Researcher: The target is a DUF2508 family protein from Bacillaceae, possibly one domain of it: MLFKRKGYLRKQADQSLLQTLHELKDVWNKQKEIVERSVEPSGAVLAKLKVDEAKYFFLLKEAKRRKIRMG

The starting antibody Fv, numbered sequentially along each chain, is: VH: EVQLVESGGGLVQPGGSLRLSCAASGFNVKLRPMHWVRQAPGKGLEWVASIYLESGSTYYADSVKGRFTISADTSKNTAYLQMNSLRAEDTAVYYCARELSYIGVNLALDYWGQGTLVTVSS VL: DIQMTQSPSSLSASVGDRVTITCRASQSIDDDLAWYQQKPGKAPKLLIYSADVLESGVPSRFSGSRSGTDFTLTISSLQPEDFATYYCQQYESLPFTFGQGTKVEIK

A model of the two together, with the target as the first chain:
Amino acid sequence: MLFKRKGYLRKQADQSLLQTLHELKDVWNKQKEIVERSVEPSGAVLAKLKVDEAKYFFLLKEAKRRKIRMG
Amino acid sequence: EVQLVESGGGLVQPGGSLRLSCAASGFNVKLRPMHWVRQAPGKGLEWVASIYLESGSTYYADSVKGRFTISADTSKNTAYLQMNSLRAEDTAVYYCARELSYIGVNLALDYWGQGTLVTVSS
Amino acid sequence: DIQMTQSPSSLSASVGDRVTITCRASQSIDDDLAWYQQKPGKAPKLLIYSADVLESGVPSRFSGSRSGTDFTLTISSLQPEDFATYYCQQYESLPFTFGQGTKVEIK
Repeated sequence: MLFKRKGYLRKQADQSLLQTLHELKDVWNKQKEIVERSVEPSGAVLAKLKVDEAKYFFLLKEAKRRKIRMG
Repeated sequence: EVQLVESGGGLVQPGGSLRLSCAASGFNVKLRPMHWVRQAPGKGLEWVASIYLESGSTYYADSVKGRFTISADTSKNTAYLQMNSLRAEDTAVYYCARELSYIGVNLALDYWGQGTLVTVSS
Repeated sequence: DIQMTQSPSSLSASVGDRVTITCRASQSIDDDLAWYQQKPGKAPKLLIYSADVLESGVPSRFSGSRSGTDFTLTISSLQPEDFATYYCQQYESLPFTFGQGTKVEIK
């Protein structure tokens, strides 16, 4: 039985990270739109936006640390 | 729709004062750091001042420190730049801009106003 | 203060050309670099943040890259609406500083 190469498994993990990053960026942008349409957004809505932004930029930094191409 | 509209520019003599306004719509200035960036005629961009309302922090370029004051009125959703002791080298189009990030993790400027011209001339 | 050295100061290109603009930081700024486009009489528009992340609504022909303290904006196939002045900006530390600008003109 041939084991998968380290490079193949790393490439699969990198693609999953990039897909998650794209989804988080979309969620973050949608949450911004919700807050920006609100006259007075609730504390819960603001907290969700801040958490989504923190998740996105945290994962973006992780992708940069791994030197994965963005885009 | 996000909009930033600067006003208050004009012609002023050296040593004079002006107050610039940046009226925001489509977001709350309380929740976003706000910046002033200027561009002298035919020249590049120069950062001037920043305000972080959640922390209460303000920051200034050395060229304007002690003469300019950035502030905001959250009830009017408006940022201000008070410019005192104006000099000829302060002649520029003044833009207000907001940060991309709500939590200060990315300081890129994602929306800019149209600018207001300040001319300092004898 | 961090100096941002942008080159070239201007270039002429035809529609469809690949265009490359460079910006060098005088010290490490990590990935804290933005690219802006400015058309005459208009405000700057954010194209790229974090050195290589496209802002929403920016066409995919724009891309950014980093090698150490050297940063590059690439337009893969120049379009008529891309004739403008481009600025890099570091936001690693205050004062925020901009490159001198690169004017992209039609050949």

Modeller: All structures and binding effects here are computed predictions rather than measurements.

Researcher: In the first round, what happens to binding with heavy N28→D?

Modeller: Predicted binding deteriorates sharply, so N28 stays. This CDR-H1 asparagine only grazes target P41, and with aspartate the complex has no reliable pose. A negative charge may be unwelcome beside a nonpolar proline and near the acidic target residues E36 and E40.

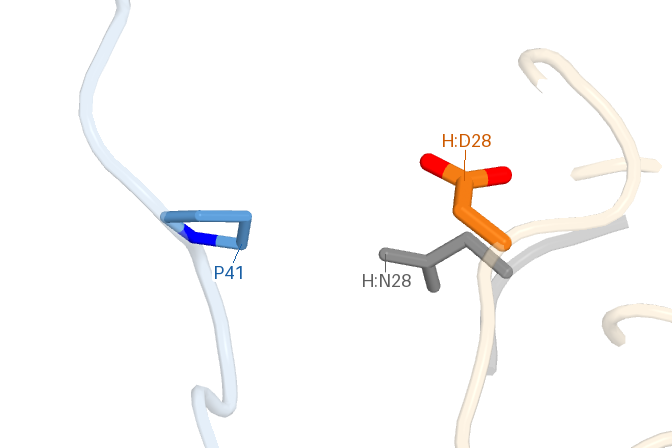
Heavy N28→D is overlaid on the earlier pose near target P41, with the old side chain gray, the new one orange and the target blue. In every panel, a dashed line is a polar contact in that particular model; the text follows the consensus of the predictions, so the two can differ.

Researcher: What does light Y49→W/D52→Q do?

Modeller: It weakens predicted binding and is dropped. Framework Y49 hydrogen-bonds to target Y56 and rests against F57. Tryptophan packs against both and reaches target W28, but loses the hydrogen bond. In CDR-L2, glutamine keeps D52's contact with target M70 but not its salt bridge to K64, which pairs with light D31 instead. Either polar loss could outweigh the added packing.

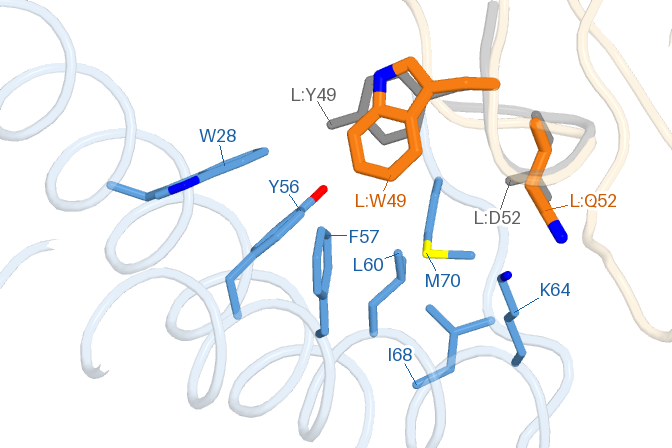
Light Y49→W/D52→Q is shown with target residues including W28, Y56, F57, K64 and M70.

Researcher: Is heavy E54→W/V105→Y an upgrade?

Modeller: No, it's a predicted downgrade, and we keep neither edit. E54 in CDR-H2 forms a salt bridge with target K50, while V105 in CDR-H3 leans on target F57. The variant has no dependable pose. The lost charge pair or the bulk of the rings could be responsible.

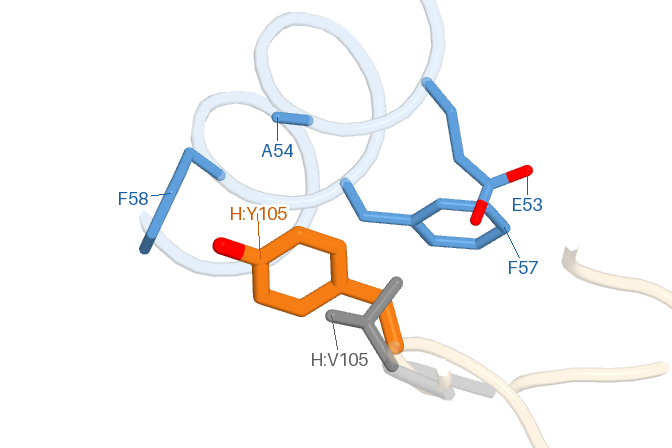
Heavy V105→Y is shown with target E53, A54, F57 and F58.

Researcher: What happens with heavy N28→L?

Modeller: Binding probably improves, making this the best design so far. Leucine packs against target P41, which asparagine only brushed. Heavy Y102 also gains target V35, and heavy R32 no longer sits close to the like-charged target K32, though heavy F27 loses contact with target E36. Together with the aspartate result, this suggests the spot suits a nonpolar side chain.

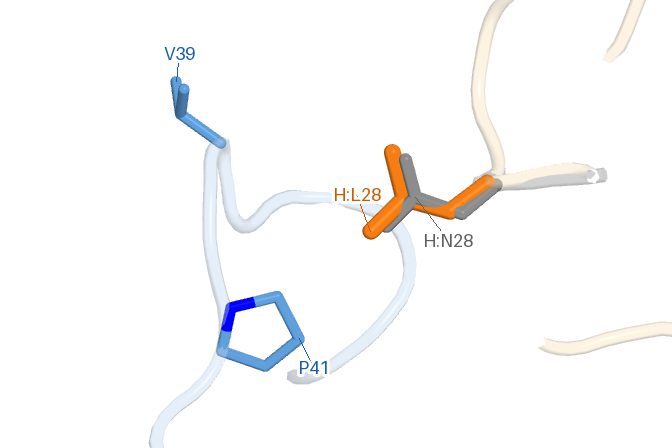
Heavy N28→L is shown beside target V39 and P41.

Researcher: What does heavy R32→L do to binding?

Modeller: It greatly weakens predicted binding, so we keep arginine. R32 in CDR-H1 makes a salt bridge with target E36, and the leucine variant has no trustworthy pose. Leucine cannot pair with a carboxylate, so the loop probably loses an anchor.

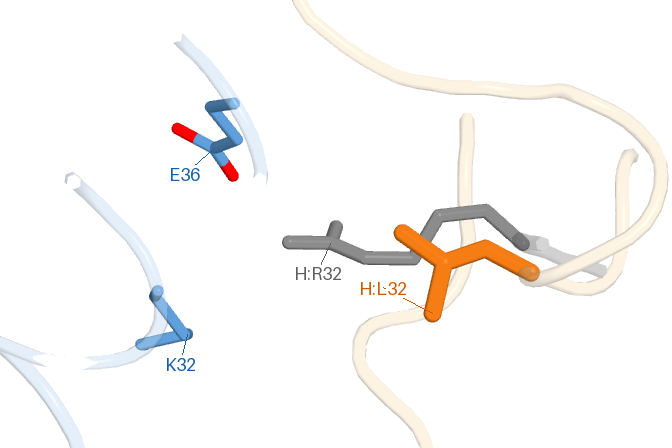
Heavy R32→L is overlaid on the earlier pose near target K32 and E36.

Researcher: Is heavy E99→N/light E92→Y an upgrade over the best design so far?

Modeller: Yes, it's a predicted upgrade, and both edits carry forward. Neither position, in CDR-H3 and CDR-L3 respectively, touches the target steadily before or after. Heavy L107 takes over packing against target F57 from heavy V105 and N106, and light Y49 loses its hydrogen bond to target Y56. Removing the negative charges may resettle the loops, but neither edit can be credited alone.

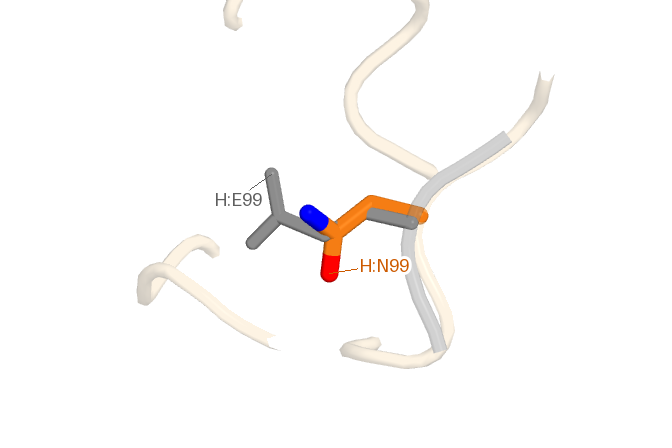
Heavy E99→N is shown with no target residue close enough to draw.

Researcher: What happens with heavy Y102→L/light D31→E?

Modeller: Predicted binding falls steeply, and the pair is discarded. Y102 in CDR-H3 lies against target K32, V35 and L49, with hydrogen bonds from its side chain to E36 and its backbone to E53. Leucine retains only L49 and the backbone bond. In CDR-L1, glutamate contacts target K64 as aspartate did, but neighbouring light D30 loses a salt bridge to target K61. I suspect the missing ring most, though the edits aren't separated.

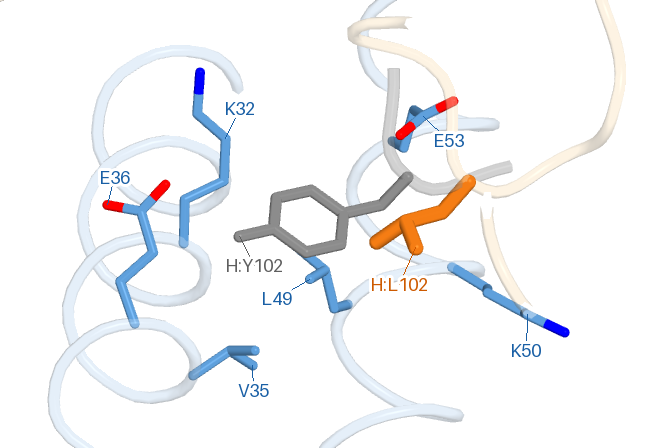
Heavy Y102→L is shown with target K32, V35, E36, L49, K50 and E53.

Researcher: What does heavy R98→N do?

Modeller: It weakens predicted binding, so R98 remains. This arginine at the base of CDR-H3 also forms a salt bridge with target E36, whereas the shorter, neutral asparagine makes no lasting contact. Heavy Y102 loses target V35 too, and the contacts around target Y56 and F57 revert to their earlier arrangement. E36 seems to favor having both arginines.

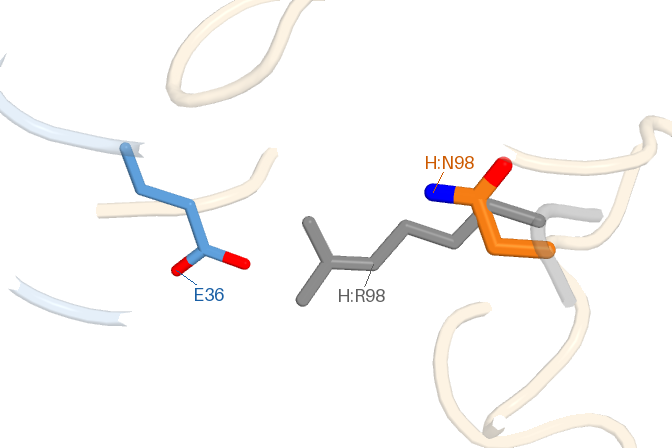
Heavy R98→N is shown beside target E36.

Researcher: Is heavy L109→F an upgrade?

Modeller: No, it's predicted to be a sideways move, and leucine stays. Neither side chain at this CDR-H3 position engages the target consistently, which may be why the swap matters little.

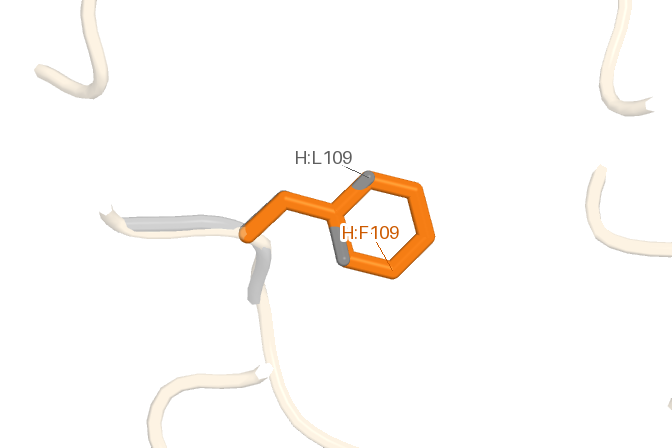
Heavy L109→F is shown with no target residue within drawing range.

Researcher: What happens to binding with heavy G104→S?

Modeller: It probably improves, and this becomes the best design so far. Neither residue holds a steady target contact. Elsewhere, heavy K30 gains a salt bridge to target E40, while hydrogen bonds from heavy Y102 to target E36 and from the heavy I103 backbone to target E53 disappear. Serine may restrain CDR-H3 more than flexible glycine does, but the contacts alone don't explain the gain.

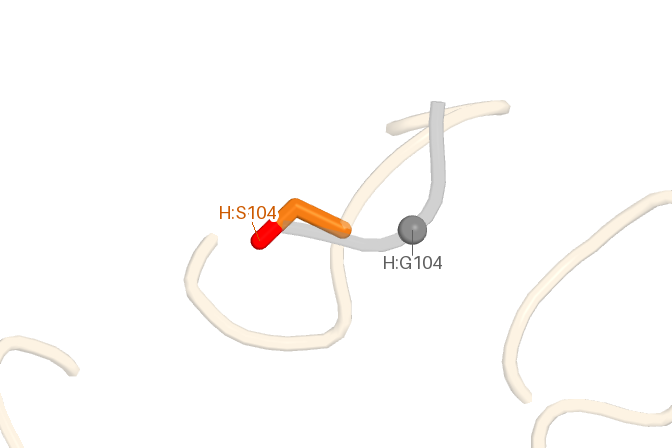
Heavy G104→S is shown without target residues, as none lies close enough.

Researcher: What does heavy S55→A do?

Modeller: Nothing notable; predicted binding holds steady, and we keep serine. This CDR-H2 position has no stable target contact either way, so its hydroxyl appears dispensable.

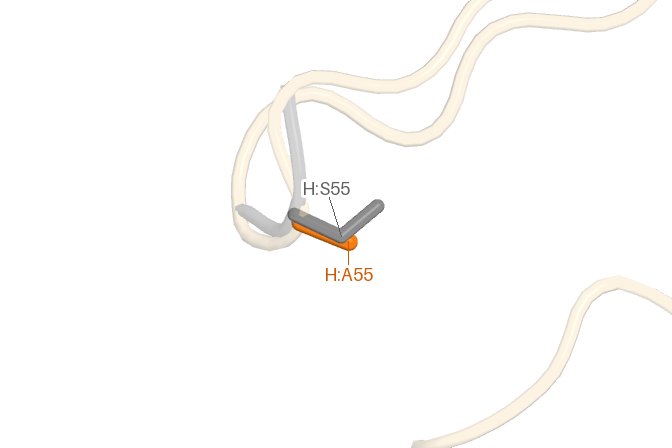
Heavy S55→A is shown with no target residue near enough to include.

Researcher: Is heavy I103→M an upgrade?

Modeller: No, it's about level in the predictions, so isoleucine stays. Both pack against target K50, E53 and A54 from CDR-H3, suggesting that either hydrophobic shape fits. Gains elsewhere, including heavy Y102's restored hydrogen bond to target E36, come with the loss of a salt bridge between light D32 and target K61.

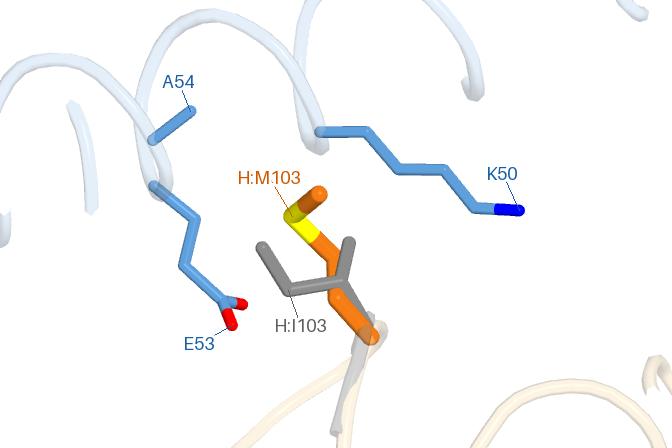
Heavy I103→M is shown against target K50, E53 and A54.

Researcher: What happens with heavy G26→R/Y102→R?

Modeller: Binding probably deteriorates, and neither edit is kept. In CDR-H1, glycine skims target E36, and arginine merely skims V35 as well. R102 keeps target L49 and the backbone bond to E53, and hydrogen-bonds to the target Q31 backbone, but gives up tyrosine's packing on K32 and V35. Heavy R98 also loses its salt bridge to target E36. Extra positive charge may disturb the existing pairing, though either edit could be the cause.

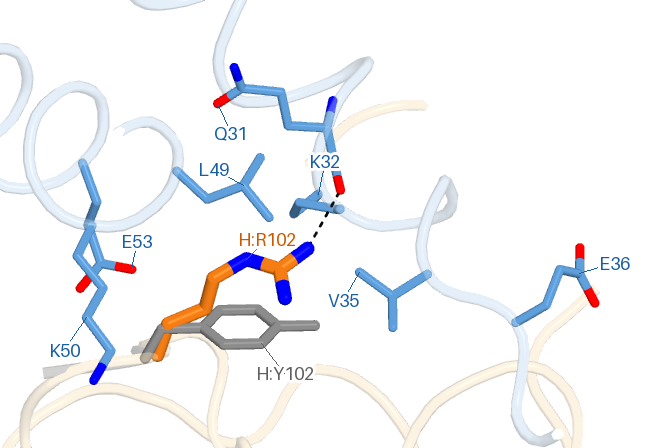
Heavy Y102→R is shown with target residues including Q31, K32, V35, L49 and E53.

Researcher: What does heavy S55→A/L109→F do?

Modeller: Predicted binding holds steady, as it does with each alone, so the best design so far stands. Both positions still lack a persistent target contact.

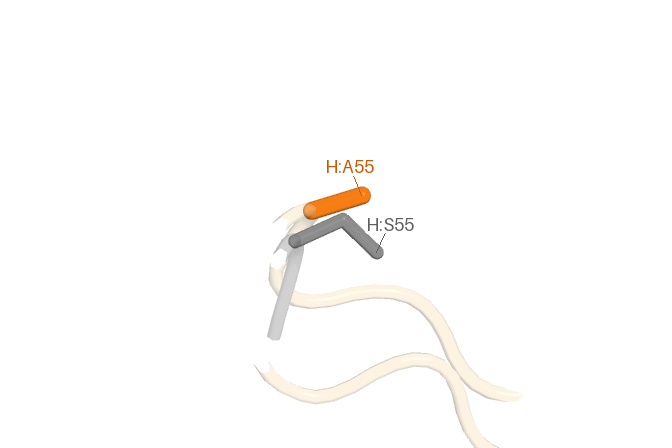
Heavy S55→A is shown with no target residue in range.

Researcher: Is heavy Y102→D/light L54→D an upgrade?

Modeller: No, it's a large predicted downgrade and is set aside. Y102 packs on target K32, V35 and L49, and light L54 in CDR-L2 hydrogen-bonds through its backbone to target K25. No convincing pose emerges for the variant. Aspartate at heavy 102 would replace the ring with a charge near target E36 and E53, a plausible penalty, but the light edit may contribute.

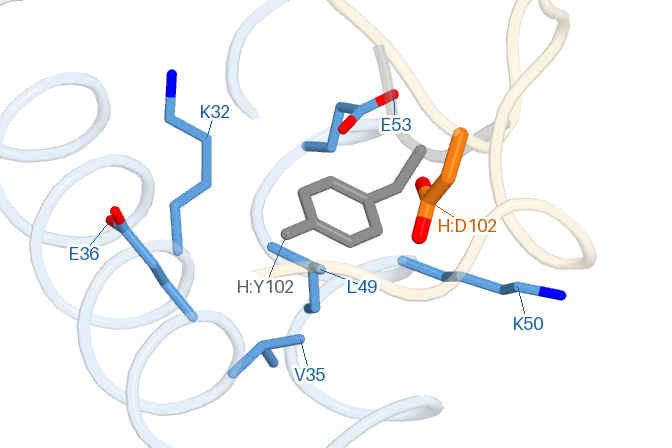
Heavy Y102→D is shown with target K32, V35, E36, L49, K50 and E53.

Researcher: Which design is best overall?

Modeller: The one carrying heavy N28→L/E99→N/G104→S and light E92→Y. It has a confidently modelled interface and is predicted to bind far better than the start: VH: EVQLVESGGGLVQPGGSLRLSCAASGFLVKLRPMHWVRQAPGKGLEWVASIYLESGSTYYADSVKGRFTISADTSKNTAYLQMNSLRAEDTAVYYCARNLSYISVNLALDYWGQGTLVTVSS VL: DIQMTQSPSSLSASVGDRVTITCRASQSIDDDLAWYQQKPGKAPKLLIYSADVLESGVPSRFSGSRSGTDFTLTISSLQPEDFATYYCQQYYSLPFTFGQGTKVEIK

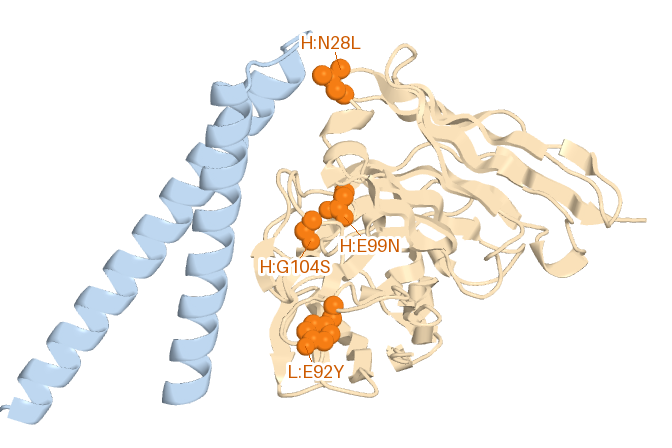
The final complex shows the target in pale blue, the binder in pale orange and the changed side chains as orange spheres.

Researcher: What does this target want from a binder?

Modeller: The predictions favor matched charges around a hydrophobic CDR-H3, set against a mostly helical surface. Heavy R32 and R98 pair with target E36, and heavy K30 with target E40. Acidic side chains meet the target's lysines: heavy E54 at K50, light D30 and D32 at K61, and light D52 at K64.

For packing, they favor tyrosine at heavy 102 across target K32, V35 and L49, and isoleucine or methionine at heavy 103. Heavy L31, L100 and L107 cover target L46, W28 and F57 respectively, while light Y49 meets target Y56 and F57. Leucine is preferred at heavy 28, although its P41 contact doesn't persist in the final model. Positions without direct contacts, such as heavy 104, can matter too.

The predictions argue against aspartate at heavy 28 and against removing either arginine at target E36. They also discourage replacing heavy Y102, heavy E54, light Y49 or light D52, though that evidence comes only from paired edits.